Our target is a DUF1508 domain-containing protein, or possibly one domain of it: MLPIEEGINMAGKFEIYKDKKGEFRFRLKASNGQIILASEGYKTKQSCNNGITSVMKNAGSEKSFVTKETKTGSRFNMISRNKQVIGTSQTYKSKASRNNGIASVGRNAPGAKIDDTTA

We start from a helical minibinder of 70 residues: DEARENRIIAFANELFVFAANPDMSPEEGRRKMRQLLAKAREVGLSREDVLERLEDLRYDEAIEYLREVQ

Here is the predicted structure of the unmutated complex.
């Protein structure tokens, strides 16, 4: 009963798209459609897919996230095991909502479907 | 105050959406950047504040737009 409803229904979706420079990017959408993590540009689709895999594998680890507090609000970056930034967050009004955003990446990334819009 | 904070957060998230959905020509990108800079000034954010956020968003093309406008 309770275990089925906790966390299992929160799978998100990765979308792969191509920017105007022709580089590949991914974004992670939560189940409610909000973009909660956005990548940098990758020169190849393979590198972009590797970035998605890194998010899926590492989203459950607190060490994968680096928080920032600035004039424009609270936010976080996700880093790979080799400390490279693989994704950036939206801006949150508070540290508490930013921390909820980190948890949301952890719930939505594992098991997420990949929608490759770049044919 | 709280209303101003909400406008700053809304602006910062407009930048995020801009960076996360870069589906526009370079000319459109430059025009959008000019509009974003005007909005930033309205809420008290400097060009440097915008640059810092774009660097965190890692949207190099938008950083180039920022350098090209004005």
């Amino acid at each position: 009963m309770l275990p089925i409803e906790e966390g299992i229904n929160m799978a998100g979706k990765f979308e792969i798209y191509k920017d105007k420079k022709g580089e590949f990017r991914f974004r992670l959408k939560a189940s409610n459609g909000q973009i909660i993590l956005a990548s940098e540009g990758y020169k190849t689709k393979q590198s972009c897919n590797n970035g998605i895999t890194s998010v899926m594998k590492n989203a459950g680890s607190e060490k994968s996230f680096v928080t920032k507090e600035t004039k424009t609000g609270s936010r976080f970056n996700m880093i790979s095991r080799n400390k490279q930034v693989i994704g950036t967050s939206q801006t949150y009004k508070s540290k508490a909502s930013r921390n909820n955003g980190i948890a949301s990446v952890g719930r939505n990334a594992p098991g997420a479907k990949i929608d490759d819009t770049t044919a | 105050d709280e209303a101003r904070e909400n406008r700053i957060i809304a602006f910062a998230n407009e930048l995020f959406v801009f960076a996360a959905n870069p589906d526009m020509s370079p000319e459109e990108g430059r025009r959008k950047m000019r509009q974003l800079l005007a909005k930033a000034r309205e809420v008290g954010l400097s060009r440097e504040d915008v640059l810092e956020r774009l660097e965190d968003l890692r949207y190099d093309e938008a950083i180039e737009y920022l350098r090209e406008v004005q």

The structures and binding effects we discuss all come from computational prediction, not from laboratory measurement.

Along the binder's first helix, Glu2, Asn6 and Ile9 meet target Lys93, Asn13 hydrogen-bonds to the backbone of target Thr91, and Phe16 rests against target Ile35, Ala38, Ser89 and Gln90. Just beyond, the backbone of Ala20 bonds to target Tyr17 and Arg27. Further along, Asp56 forms salt bridges with target Lys68 and Arg75, and Arg58 with target Glu40.

Each step modifies the best design so far, which we call the parent. Substitutions carry forward only when the variant outscores it.

## Step 1: Positions 13 and 20

We change Asn13 to Tyr and Ala20 to Phe, and the variant scores below the parent. It cannot be placed reliably on the target, so we have no new contacts to interpret and cannot say which ring is responsible.

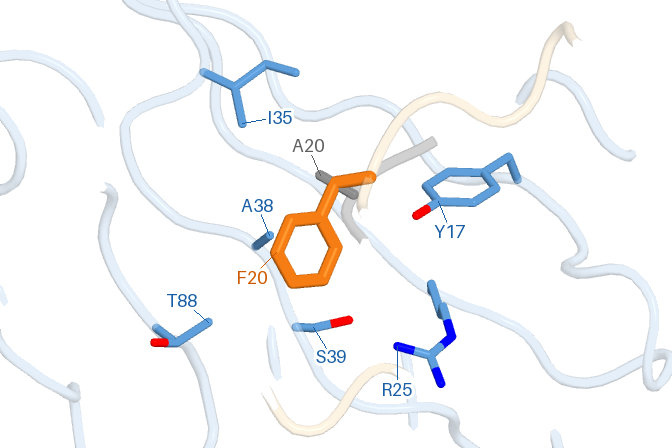
Ala20 to Phe, with the old side chain gray, the new one orange, and target residues including Tyr17, Ile35 and Ala38 blue. Throughout, dashed lines are the polar contacts of just the one model drawn; the text counts only contacts that most of the models share.

## Step 2: Positions 21 and 61

Asn21 to Gln with Glu61 to Asp gives a predicted gain, and we keep both. Binder position 21 stays peripheral. Where Glu61 only grazes the target, the shorter Asp61 settles against target Asp19 and Lys20 and bonds to the lysine's backbone. That fit may outweigh repulsion between the aspartates, though neither substitution is tested alone.

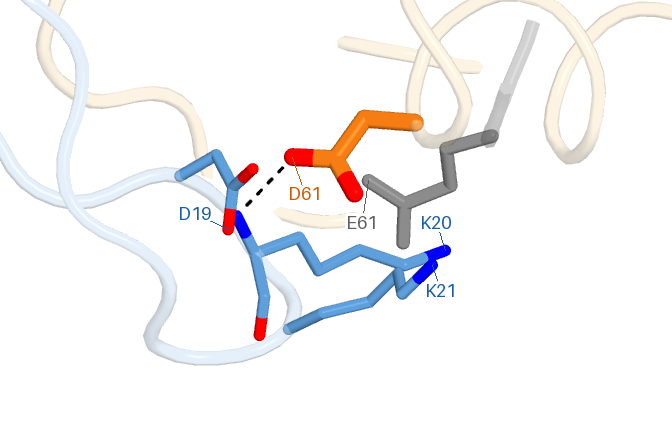
Glu61 to Asp beside target Asp19, Lys20 and Lys21.

## Step 3: Position 16

Phe16 to Tyr is expected to reduce affinity. The ring keeps its neighbours and adds hydrogen bonds to the backbone of target Ala38 and Thr88. However, binder Ala20 loses its bond to target Tyr17, and binder Arg53 its packing against target Arg75. Perhaps accommodating the hydroxyl costs more than its bonds return.

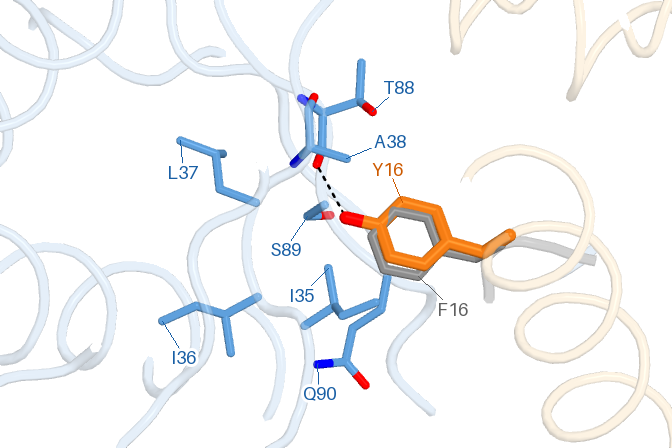
Phe16 to Tyr among target Ile35, Ala38, Thr88 and Gln90.

## Step 4: Positions 16 and 45

Pairing Phe16 to Tyr with Leu45 to Val brings a predicted loss. Tyrosine makes the same backbone bonds, while the shorter valine gives up leucine's contact with target Lys71. The tyrosine alone may be enough to account for this.

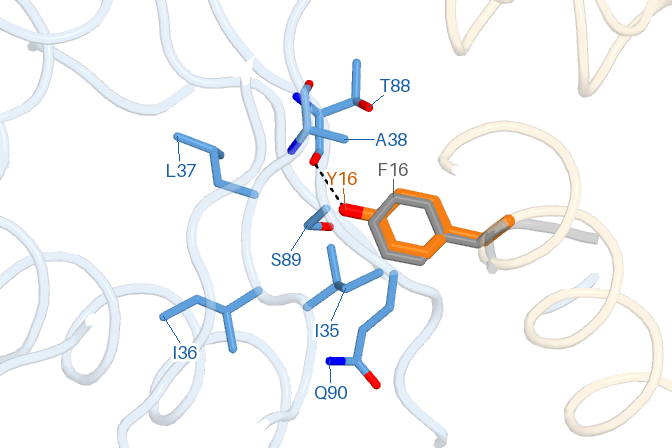
Phe16 to Tyr with target Ala38, Thr88 and Ser89.

## Step 5: Position 58

With Arg58 to Gly, the design scores below the parent. The backbone bond to target Arg25 survives, but the salt bridge to target Glu40 disappears, along with packing there and on Val85. Those side-chain contacts probably matter, and glycine may also loosen the loop.

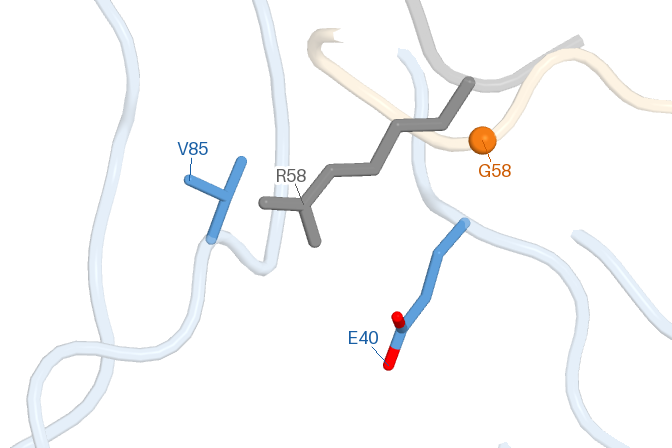
Arg58 to Gly opposite target Glu40 and Val85.

## Step 6: Positions 20 and 22

Ala20 to Asp and Pro22 to Met together yield a predicted loss. Aspartate forms a salt bridge with target Arg27 and a hydrogen bond to Tyr17, replacing alanine's backbone bonds to both. Methionine keeps proline's contact with Tyr17 but not Arg27. The new charge pair may not compensate for disturbing this loop.

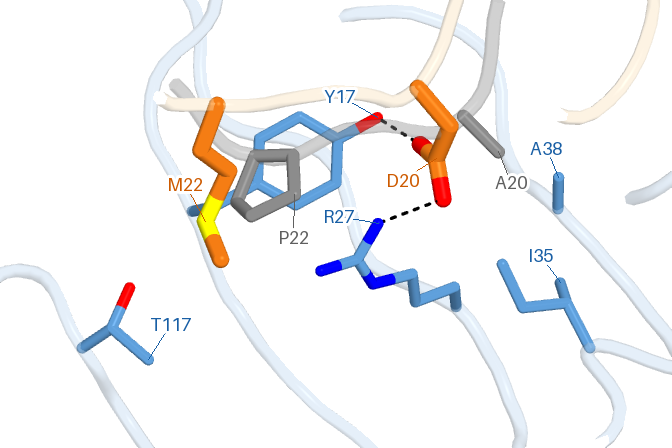
Ala20 to Asp and Pro22 to Met near target Tyr17 and Arg27.

## Step 7: Positions 21 and 22

Gln21 to Val with Pro22 to Val is expected to reduce affinity. Binder position 21 makes little contact either way, while Val22 retains target Tyr17 but loses Arg27. Both proline replacements share that loss, suggesting its rigid ring suits the loop, although neither is isolated.

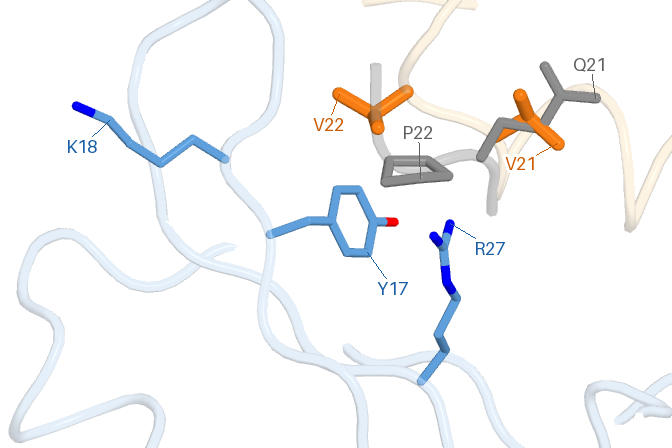
Gln21 to Val and Pro22 to Val beside target Tyr17, Lys18 and Arg27.

## Step 8: Positions 21 and 61

Changing Gln21 to Leu and Asp61 to Glu scores below the parent. Leucine, like glutamine, only brushes the target. Glutamate still bonds to target Lys20 but stops packing against Asp19 while remaining near its negative charge, so the shorter acid may fit better.

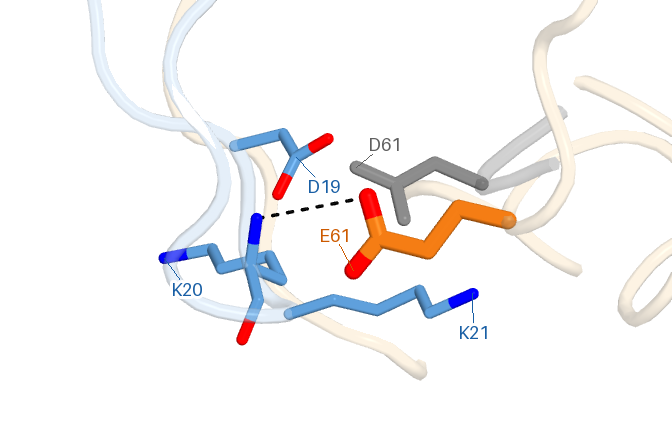
Asp61 to Glu alongside target Asp19, Lys20 and Lys21.

## Step 9: Position 23

Asp23 to Ala is expected to enhance affinity, and it joins the parent. Aspartate hardly reaches target Lys18, whereas alanine makes a backbone-to-backbone hydrogen bond with it and lies against target Asp19. Removing a negative charge plausibly lets the loop approach, outweighing the lost contacts of binder Ala20 with target Tyr17 and binder Arg53 packing on target Arg75.

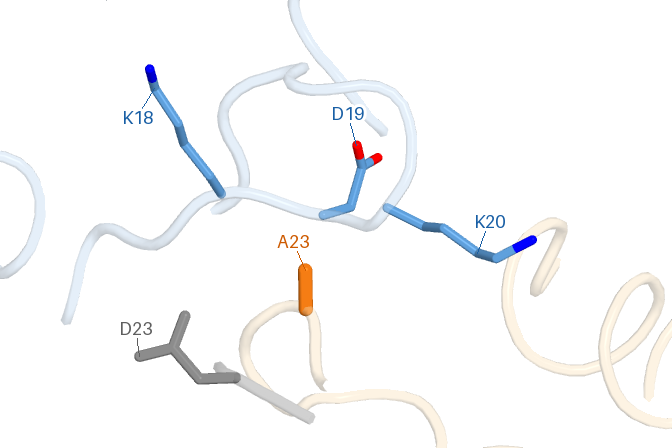
Asp23 to Ala next to target Lys18, Asp19 and Lys20.

## Step 10: Positions 8 and 61

Ile8 to Lys with Asp61 to Asn scores about level with the parent. Lysine largely lets go of target Thr72, but binder Ile9 picks up that contact. Asparagine sheds both the repulsion from target Asp19 and the contacts with Lys20. These trades may cancel.

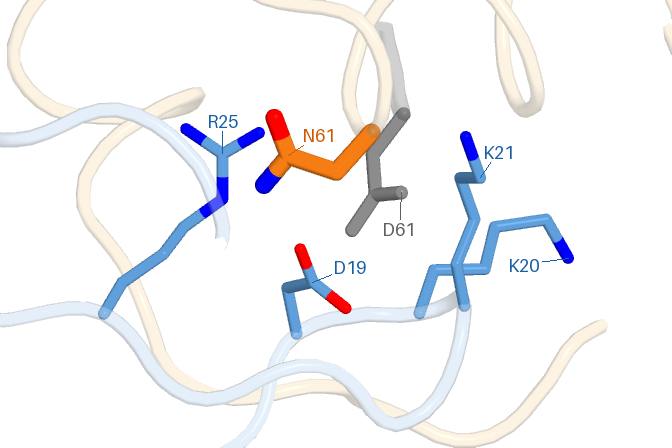
Asp61 to Asn near target Asp19, Lys20 and Arg25.

## Step 11: Positions 13 and 20

Asn13 to His and Ala20 to Tyr produce a large predicted loss. Histidine bonds to target Gln90 instead of the Thr91 backbone, and binder Arg53 also loses its Thr91 bond. Tyrosine keeps the backbone bond to target Arg27 and adds packing on Ala38 and Thr88. Disruption around Thr91 is a plausible cause, but tyrosine's bulk could contribute.

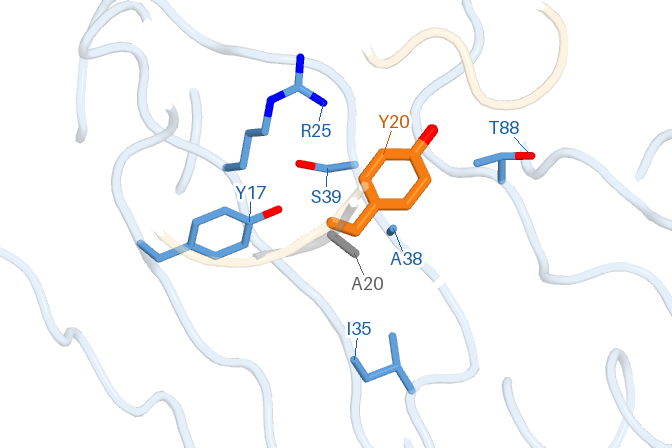
Ala20 to Tyr among target Tyr17, Ala38 and Thr88.

## Step 12: Positions 9 and 20

Ile9 to Val plus Ala20 to Ser leaves predicted affinity essentially unchanged. Valine preserves contact with target Thr91 and Lys93 and adds Tyr92, while serine maintains the backbone bond to target Arg27. Both sites seem to tolerate conservative substitution.

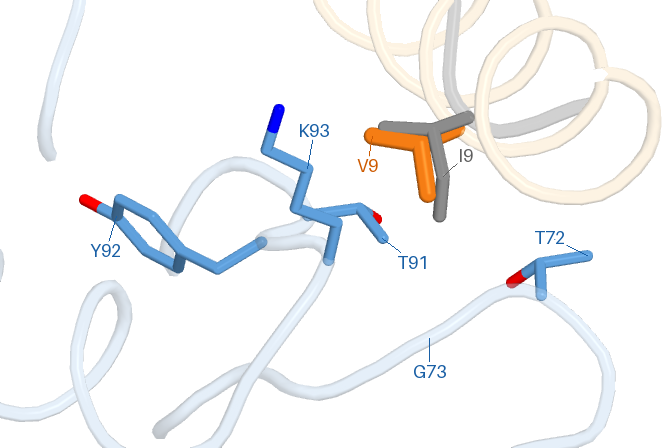
Ile9 to Val against target Thr91, Tyr92 and Lys93.

## Step 13: Positions 16 and 53

Phe16 to Met with Arg53 to Ser roughly ties the parent. Methionine, flexible and nonpolar, covers phenylalanine's patch except for target Ala38. Serine forfeits a hydrogen bond to target Thr91 but removes a positive charge beside target Arg75, possibly an even exchange.

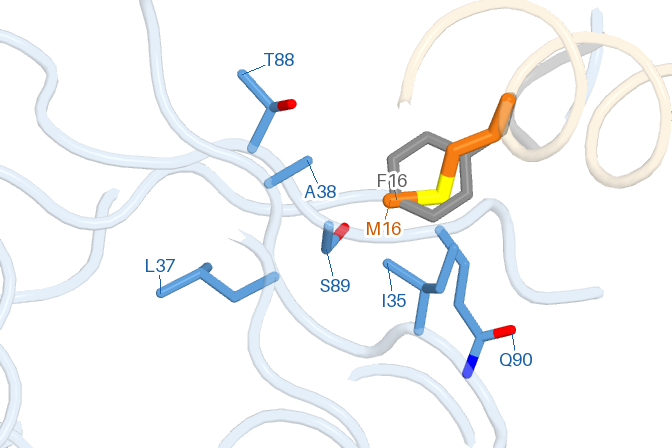
Phe16 to Met facing target Ile35, Ser89 and Gln90.

## Step 14: Positions 16 and 53 again

Now Phe16 to Met accompanies Arg53 to Phe, with no clear predicted change. Methionine sits as before, and Phe53 leans on target Thr72, dropping arginine's bond and its repulsion alike. Arginine appears dispensable here.

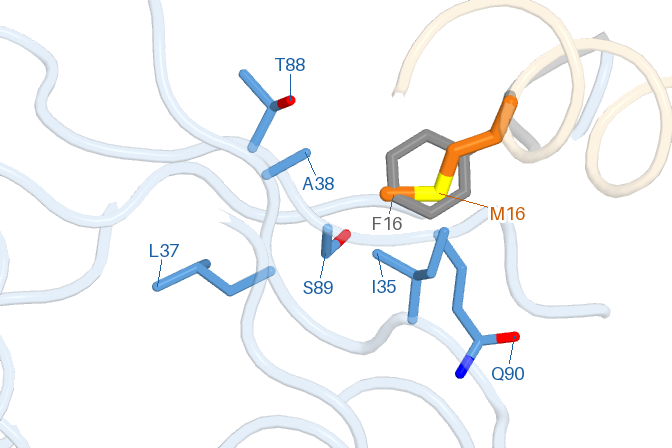
Phe16 to Met with target Ile35, Ala38 and Gln90.

## Step 15: Positions 9 and 13

Ile9 to Lys with Asn13 to Gln scores far below the parent. Lysine bonds to the backbone of target Lys93 but leaves Thr91, and the longer glutamine loses asparagine's bond to the Thr91 backbone. As in step 11, this points to Thr91 as an anchor without separating the two substitutions.

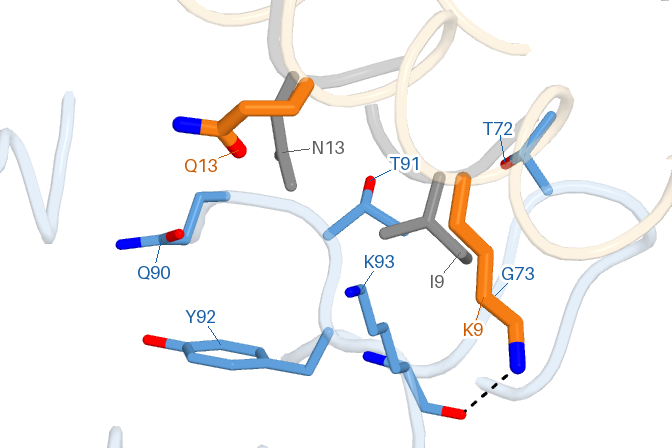
Ile9 to Lys and Asn13 to Gln around target Gln90, Thr91 and Lys93.

## Step 16: Position 19

Ala19 to Gly makes little difference to predicted binding. Either residue merely skims target Tyr17. Elsewhere, binder Arg58 and Asp60 gain polar contacts with target Arg25, to no evident benefit.

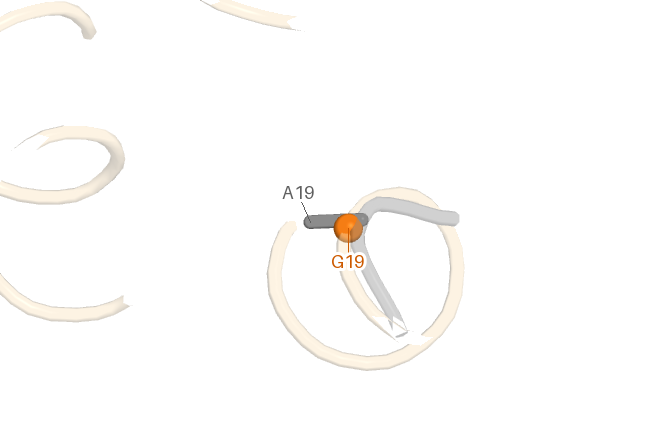
Ala19 to Gly, with no target residue close enough to draw.

## Step 17: Positions 12 and 59

Ala12 to Leu and Tyr59 to Phe deliver a predicted gain, and both carry forward. Leucine extends alanine's contact with target Thr91 to Thr72. Phenylalanine exchanges a hydrogen bond to target Thr88 for packing against Ala38 and Thr88. Better nonpolar contact at either site could explain the result.

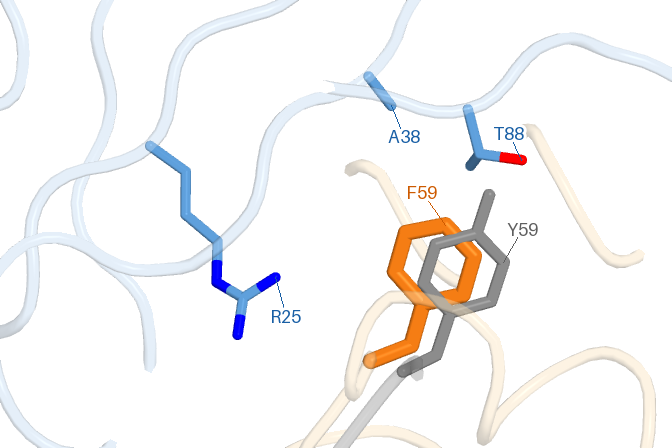
Tyr59 to Phe beside target Arg25, Ala38 and Thr88.

## Step 18: Positions 19 and 53

Ala19 to Gly with Arg53 to Tyr scores above the parent, so we keep both. Glycine remains peripheral, and its earlier neutrality points toward tyrosine. Tyr53 only grazes target Thr91 and gives up arginine's bond to the Ser89 backbone, but it ends the repulsion with target Arg75, against which binder Leu57 now packs. Serine and phenylalanine also remove that charge, alongside Met16, without a gain, so the contacts do not fully explain this.

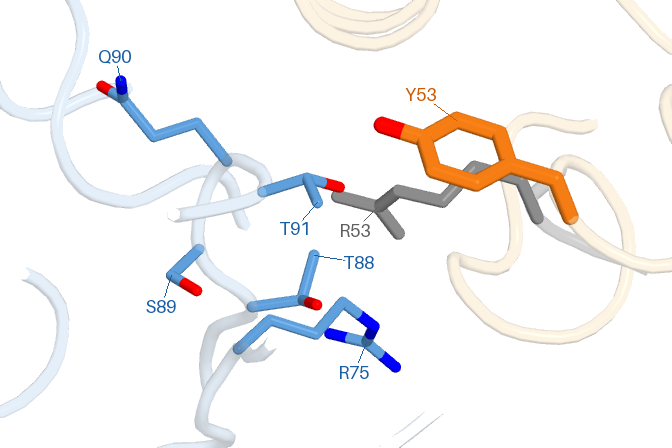
Arg53 to Tyr near target Arg75, Ser89 and Thr91.

## What this target wants

The best design of the series, from step 18, scores far above the start and has a confidently predicted interface. It carries Leu12, Gly19, Gln21, Ala23, Tyr53, Phe59 and Asp61: DEARENRIIAFLNELFVFGAQPAMSPEEGRRKMRQLLAKAREVGLSREDVLEYLEDLRFDDAIEYLREVQ

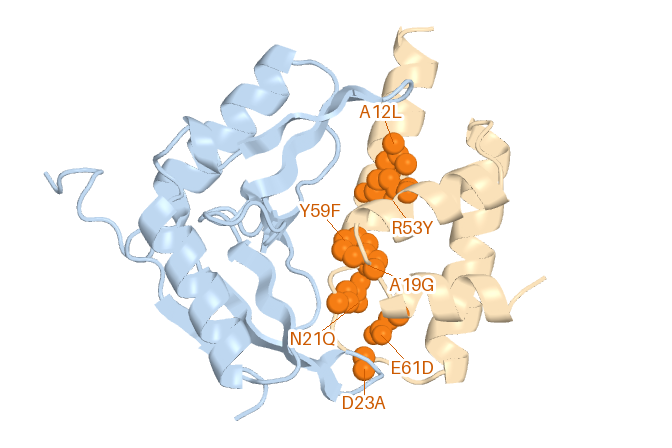
The final complex, with the target pale blue, the binder pale orange, and side chains that differ from the start as orange spheres.

The predictions favor nonpolar side chains at binder positions 9, 12, 16 and 59, covering the target around Ile35, Ala38, Thr72 and Thr91. They also favor short residues that bond to the target's backbone: Asn13 to Thr91, Ala23 to Lys18 through its own backbone, and Asp61 to Lys20. The binder's first loop fares best with a small, uncharged residue at 20 and proline at 22, while Arg58 supplies a positive partner for target Glu40. Position 53 needs no positive charge.

They disfavor tyrosine at binder position 16 and glycine at 58 and, on the evidence of paired substitutions, replacing Asn13 or putting bulk or charge at 20. An added hydrogen bond or salt bridge does not by itself bring a predicted gain.